# A nanobody against a putative glutathione S-transferase

The surface this nanobody covers on its target, a putative glutathione S-transferase, is mostly loop. It includes a glycine-rich stretch bearing a phenylalanine, a leucine and proline patch at the end of a helix, and several arginines. All structures and binding effects described here are computed, and none is measured.

Target sequence: MVSRGAERLLRAPGRSGTQAGTTTDEEGAVQIWGRGNSTNVRKVLWCAAELGLAYEHVNAGGAFGLVNEPAYRAMNPNGLVPCLKDGDLVLWESNVIVRYLARQYGQEPFAPKDAKAWAGADKWMDWASLSFGAPFRDVFWNLVRLPPEQRNMAEVARGTEQCARLMTLADAALAETPYLSGRDLGIGDIPLGCIAYGWFSMPIERPELPHLAAWYARLTERPAFQSAVMTPLT

Starting nanobody: EVQLVESGGGLVQPGRSLTLSCAASGFDLSYYGVGWYRQAPGKQRELVAAIEGDITYYADSVKGRFTISRDNAKNSIYLQMNSLRPEDTALYYCAAVHYDGNEPMYWGQGTQVTVSS

In silico complex, binder last:
Amino acid sequence: MVSRGAERLLRAPGRSGTQAGTTTDEEGAVQIWGRGNSTNVRKVLWCAAELGLAYEHVNAGGAFGLVNEPAYRAMNPNGLVPCLKDGDLVLWESNVIVRYLARQYGQEPFAPKDAKAWAGADKWMDWASLSFGAPFRDVFWNLVRLPPEQRNMAEVARGTEQCARLMTLADAALAETPYLSGRDLGIGDIPLGCIAYGWFSMPIERPELPHLAAWYARLTERPAFQSAVMTPLT
Amino acid sequence: EVQLVESGGGLVQPGRSLTLSCAASGFDLSYYGVGWYRQAPGKQRELVAAIEGDITYYADSVKGRFTISRDNAKNSIYLQMNSLRPEDTALYYCAAVHYDGNEPMYWGQGTQVTVSS
Repeated sequence: MVSRGAERLLRAPGRSGTQAGTTTDEEGAVQIWGRGNSTNVRKVLWCAAELGLAYEHVNAGGAFGLVNEPAYRAMNPNGLVPCLKDGDLVLWESNVIVRYLARQYGQEPFAPKDAKAWAGADKWMDWASLSFGAPFRDVFWNLVRLPPEQRNMAEVARGTEQCARLMTLADAALAETPYLSGRDLGIGDIPLGCIAYGWFSMPIERPELPHLAAWYARLTERPAFQSAVMTPLT
Repeated sequence: EVQLVESGGGLVQPGRSLTLSCAASGFDLSYYGVGWYRQAPGKQRELVAAIEGDITYYADSVKGRFTISRDNAKNSIYLQMNSLRPEDTALYYCAAVHYDGNEPMYWGQGTQVTVSS
């Protein structure tokens, strides 16, 4: 429901993510809907945490429901998570939300001002989401979402091999710079970082990719990554 | 063969407590989120509490009074209901939901809770 009442319902005490505890009287803080175990929701929560952004996190989808209610469907007609509200802006598509947050609230180096620097980081966002989509889902769904007796291990093997080829491309890039975005963490690292959490956590056979591993190790040391991304895989 | 079975409902006076139980058989609850719903006569069914992994949700009308918990070893979910009010009178259902689903996949039959003097 998109009415004011529905917004109040959607703001019922969902878990607070990395909200700094800064709450304005008008509740001008950014609102983010989505169950925290969604890879796409992790992207948004991690980005918001890296920016030090005060936000309200409302659990939605899965057991938390809400996504089929008319008010939610008026905000996100797909009935999916995440969804963001920032004042009069309502936005969906997780990579679009990350770009918005970086543009609106970010500073260099995370959010480059230069268009070429932005594009160089940004290409990794779409690449990660489009290239890993189906093969990563095949592995993740079987190993995390399905009970052992329902798993298709041939799908897991094929998906793992496809993801390994893609991770090899990322490793080659990370041999040249410590982050996909360049010298410093930026928007280009957000989507693959969330995928990498699953990649390194699932019981799969991984090739040795030393630059990727070093990059991931750097991510795991960040408080924002720990709080937003490194939650139980479920 | 898949079942969710609620128990623990009954007639109680306002201010008293009840514990509802939901036992799953034929499937492993640990791969699902679980919600407690209620439906009062003439009203739409509403989500009252949910648990997915370690994360809980409570409707505003029950926050602070109800507690949901999960025992994966017993394949069971519980709803502790304290400080019951006449408005809590309803048929209570448990439901299991896939983590990326937006509707429950399995429903119990319901257990009646009636709060009256």

Residues are numbered sequentially along each chain, without an antibody numbering scheme. Each variant is made from the running best and compared with it, beginning with the starting nanobody.

## The CDR1 and CDR2 contacts

Is the Y31A variant predicted to be worse at binding than the running best?

Result: Yes, it is predicted to be worse. In CDR1, the binder's Tyr31 lies against target Leu146, Pro147 and Pro148, a nonpolar patch that suits an aromatic ring. Alanine keeps only a methyl group and probably leaves that patch uncovered, although the variant cannot be placed reliably on the target. Tyr31 stays.

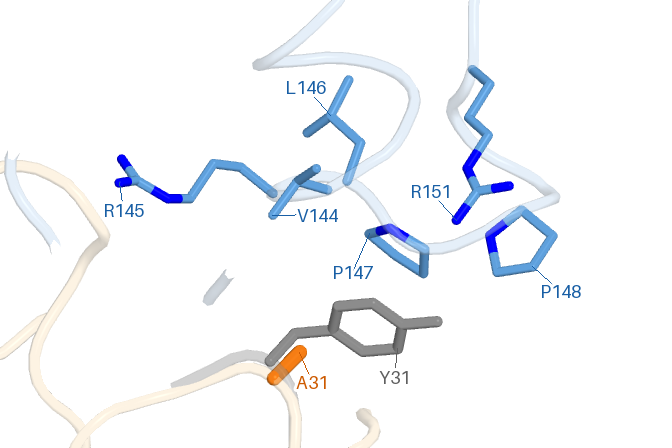
Y31A is laid onto the earlier design's pose, with the old side chain gray, the new one orange and target residues, including Leu146, Pro147 and Pro148, blue. In every panel, a dashed line is a polar contact in that particular model; only those that persist from model to model count as bonds in the text.

Does I55D weaken the modelled interaction between the binder and the target?

Result: No, the predicted interaction tightens. The binder's Ile55, in CDR2, rests on target Phe64. Aspartate keeps that contact, meets target Asn59 and accepts a hydrogen bond from the backbone of target Gly36, which isoleucine's side chain cannot do.

The pose also shifts: binder Glu52 settles against target Asn37, binder Asp54 reaches target Pro232, and the backbone of binder Thr56 hydrogen-bonds to target Asn59. The gain may therefore be spread across the loop. I55D becomes the running best.

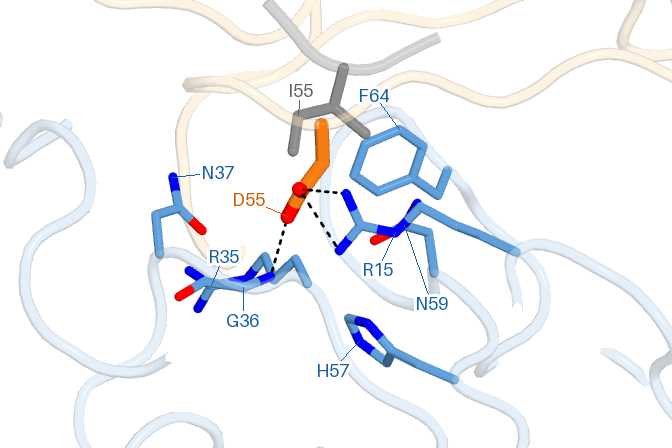
I55D is shown with target Arg15, Gly36, Asn37, Asn59 and Phe64.

Would ordering E52K be expected to give me a better binder than I have now?

Result: No, a far worse one is predicted. The binder's Glu52, also in CDR2, hydrogen-bonds to target Asn37 and the backbone of target Ala63 while leaning on Phe64. With lysine, no dependable binding arrangement emerges. Its amine cannot replace the carboxylate as a hydrogen-bond acceptor, and its positive charge may be unwelcome near target Arg35. The mutation is dropped.

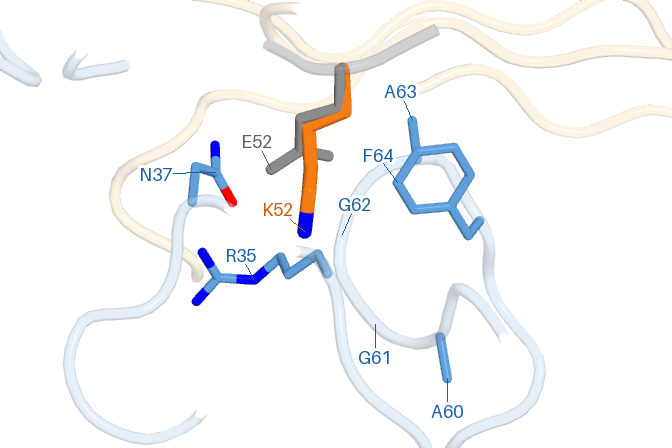
E52K is overlaid on the earlier design's pose beside target Arg35, Asn37, Ala63 and Phe64.

## CDR3 and the neighbouring loops

Does Y99P strengthen or weaken the predicted complex with the target?

Result: It strengthens the predicted complex. In CDR3, the binder's Tyr99 touches target Arg145 and Thr234. Proline retains only Arg145, and binder Glu52 loses its packing against target Asn37 while keeping the hydrogen bond. These contacts do not explain the gain, though proline's restricted backbone might hold the loop in a useful shape. The running best is now I55D/Y99P.

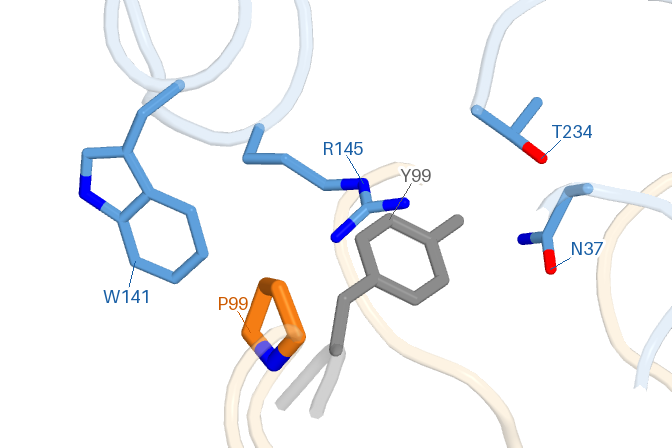
Y99P is shown with target Asn37, Trp141, Arg145 and Thr234.

I only have budget for variants that improve predicted binding. Does Y31I/E52D qualify?

Result: It doesn't; predicted binding falls sharply. In the running best, binder Tyr31 covers target Val144 through Pro147 and hydrogen-bonds to target Arg151, while binder Glu52 bonds to target Asn37 and Ala63. The variant's placement is uncertain. Isoleucine lacks the ring and hydroxyl, and aspartate keeps the charge but may not reach far enough. This variant cannot separate the two effects, and neither mutation is kept.

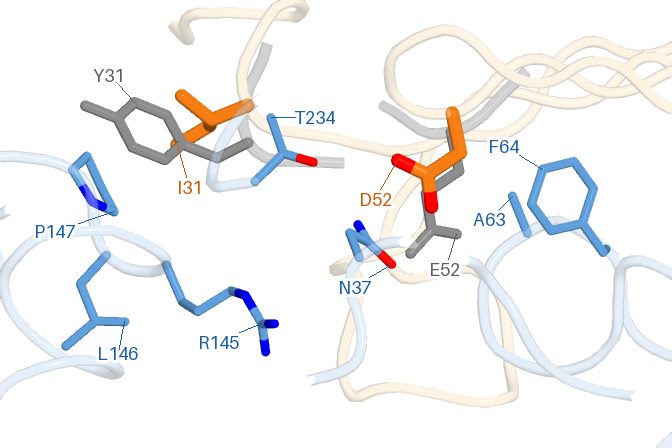
Y31I/E52D is shown with target Asn37, Ala63, Phe64 and Arg145 through Pro147.

Does Y31T make the modelled association less stable?

Result: Yes, it is predicted to be much less stable. Threonine has a hydroxyl, but on a short, branched side chain. It probably cannot span target Val144 through Pro147 or reach Arg151 as the binder's tyrosine does, though its own contacts cannot be assigned with confidence. The running best is unchanged.

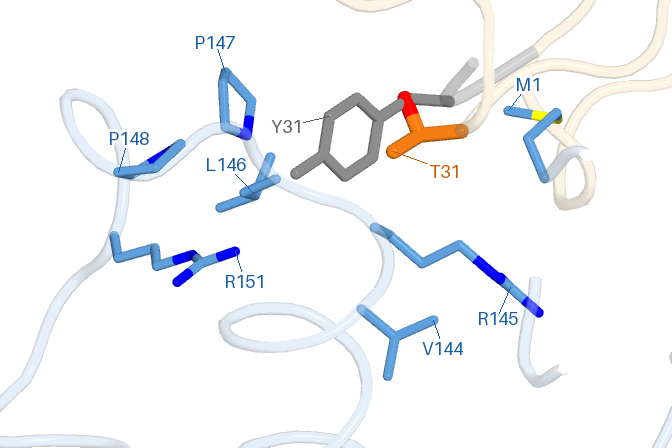
Y31T appears beside target Val144 through Pro148 and Arg151.

Is the V97L variant expected to bind worse than the running best?

Result: Yes, it is expected to bind far worse. The binder's Val97, in CDR3, sits against target Gly62 and Ala63, small residues that allow a close approach to the backbone. Leucine is also hydrophobic, but it is longer and branches farther out. The variant has no trustworthy pose, so crowding is only a plausible explanation. Val97 is retained.

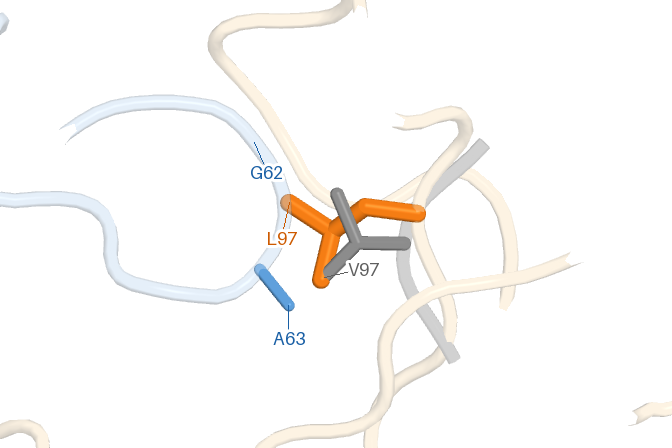
V97L is shown next to target Gly62 and Ala63.

Does E52T weaken the computed interaction with the target?

Result: Yes, it weakens the computed interaction. Threonine at binder position 52 still touches target Phe64 but loses glutamate's hydrogen bonds to target Asn37 and the Ala63 backbone. Elsewhere, binder Asp55 parts from target Asn59, and binder Glu103 gains a hydrogen bond to target Asn68. That new bond apparently cannot make up for glutamate's reach and charge, and the variant is set aside.

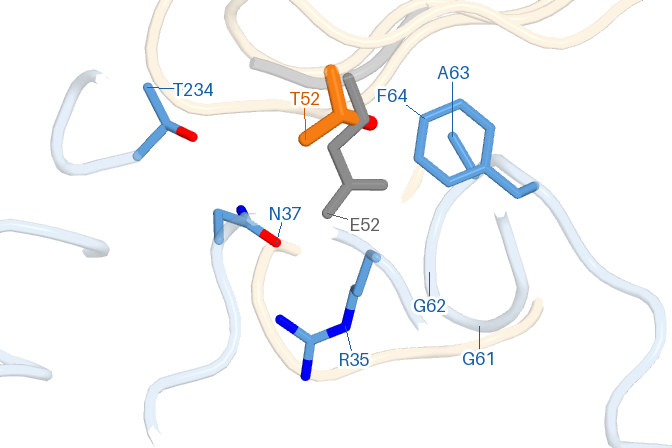
E52T is shown among target Arg35, Asn37, Ala63 and Phe64.

Would ordering E52L/N102S give me a better predicted binder?

Result: No, the prediction is for a much worse binder. Leucine's side chain cannot form the hydrogen bonds that binder Glu52 makes with target Asn37 and Ala63. In CDR3, binder Asn102 bonds to the backbone of target Gly62 and touches target Val67, contacts that the shorter serine might miss. No reliable complex emerges, and either mutation or both could be responsible. Neither is carried forward.

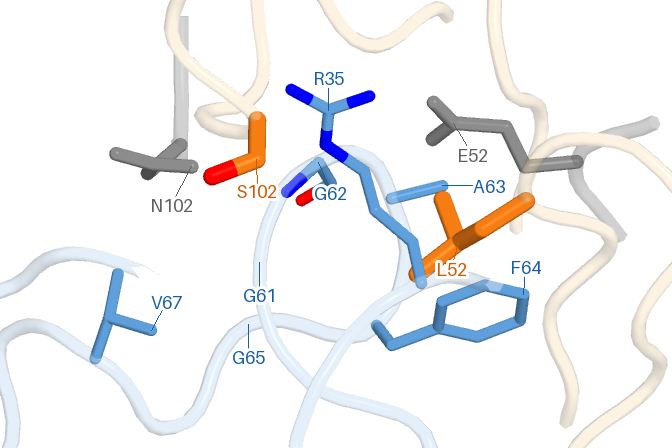
E52L/N102S is laid onto the earlier design's pose near target Gly62, Ala63, Phe64 and Val67.

Does Y31S strengthen or weaken the modelled complex?

Result: It greatly weakens the modelled complex. Serine is small and polar, with little surface to replace the binder's ring along target Val144 through Pro147, and it is probably too short to bond to Arg151. Where this variant would sit remains unclear. The running best is still I55D/Y99P.

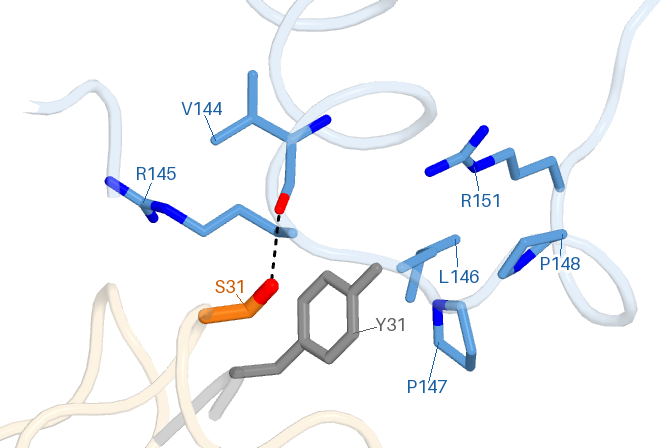
Y31S is drawn with target Val144 through Pro148 and Arg151.

## Around the target's glycine-rich loop

If my budget covers only predicted gains in binding, does Y57G/G101E qualify?

Result: It qualifies; predicted binding rises a great deal. The binder's Tyr57, in CDR2, rests against target Phe64, whereas glycine only grazes target Arg11, Asn59 and Phe64. In CDR3, binder position 101 makes glancing contact with target Gly62 both before and after. Binder Glu52 gains contact with target Arg35, while binder Tyr31 loses its hydrogen bond to target Arg151 and binder Asp55 loses contact with target Asn59.

These changes do not readily account for so large a gain. Removing the ring may let CDR2 settle differently, and the added glutamate may suit an arginine-rich surface, but neither mutation is tested alone. Both join the running best, now I55D/Y57G/Y99P/G101E.

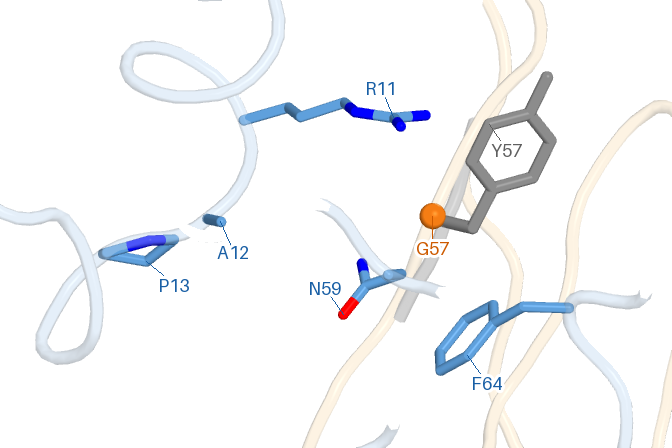
Y57G is shown with target Arg11, Ala12, Pro13, Asn59 and Phe64.

## CDR1 at the leucine and proline patch

Does Y31I make the predicted association less stable?

Result: Yes, the predicted association is far less stable. Binder Tyr31 now lies across target Arg145, Leu146 and Pro147, whereas isoleucine reaches only Leu146. The running best already lacks the hydrogen bond to target Arg151, so the loss points to the value of the ring's broad, flat surface. The mutation is not kept.

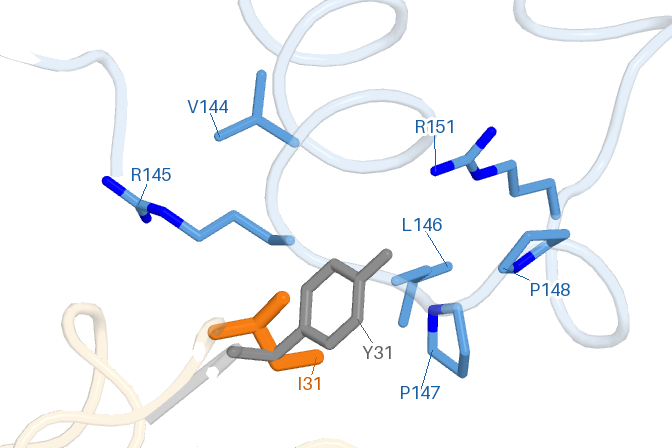
Y31I is shown alongside target Arg145, Leu146, Pro147 and their neighbours.

Is Y31A, made on this background, predicted to bind worse than the running best?

Result: Yes, it is predicted to bind far worse. In place of tyrosine's close fit against target Arg145 through Pro147, the binder's alanine merely brushes target Val144, Arg145 and Thr234. Binder Pro99 picks up a contact with target Arg35, which seems too little to offset the uncovered patch. The tyrosine remains.

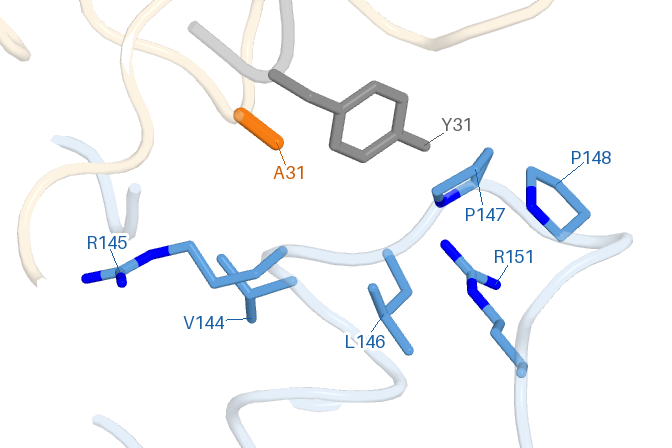
Y31A is drawn with target Val144 through Pro148 and Arg151.

Does Y31L weaken the modelled interaction?

Result: Yes, it is predicted to weaken it. The binder's leucine touches target Pro147 but gives up tyrosine's contacts with Arg145 and Leu146. Its nonpolar bulk seems to replace only part of what the ring provides, so the running best stands.

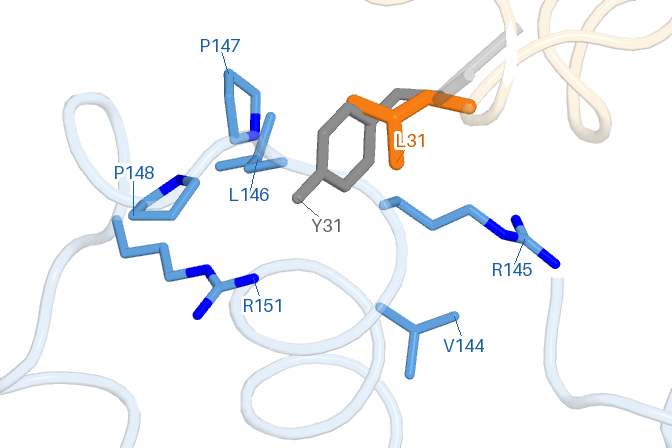
Y31L appears with target Arg145, Leu146, Pro147 and nearby residues.

## The interface as a whole

The best design overall is I55D/Y57G/Y99P/G101E. It is predicted to bind far better than the starting nanobody, and its interface is modelled with confidence.

Final sequence: EVQLVESGGGLVQPGRSLTLSCAASGFDLSYYGVGWYRQAPGKQRELVAAIEGDDTGYADSVKGRFTISRDNAKNSIYLQMNSLRPEDTALYYCAAVHPDENEPMYWGQGTQVTVSS

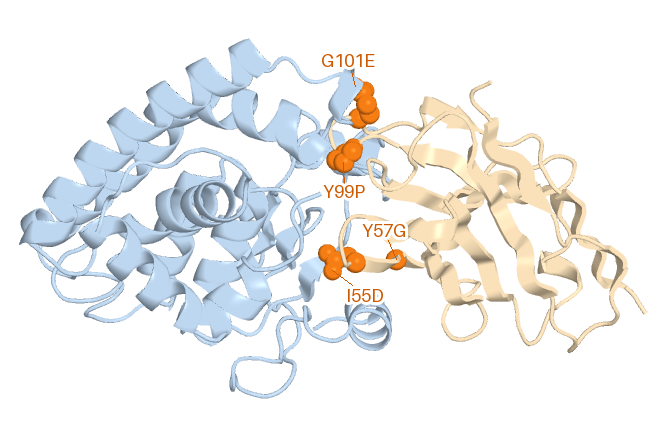
The whole final complex is shown with the target pale blue, the binder pale orange and the side chains that differ from the start as orange spheres.

What does this target want from a binder?

The predictions favor acidic side chains facing its arginines and hydrogen-bond donors. Binder Glu52 bonds to target Asn37 and the Ala63 backbone. Binder Asp55 bonds to the backbone of target Gly36 and forms a salt bridge with Arg15. Binder Asp100, which is never varied, pairs with target Arg35 and Arg145.

They also favor well-matched shapes: tyrosine at binder position 31 across target Arg145 through Pro147, a compact valine at 97 against target Gly62 and Ala63, and proline at 99 beside target Arg145. Binder Leu47 and Ala50, both untested, supply nonpolar contact with target Phe64. Binder Gly57 and Glu101 are supported only as a pair.

The predictions argue against small or aliphatic replacements at binder position 31, against lysine or threonine at 52, and against lengthening 97 to leucine. Aspartate and leucine at 52 also call for caution, though each is tried only alongside another mutation.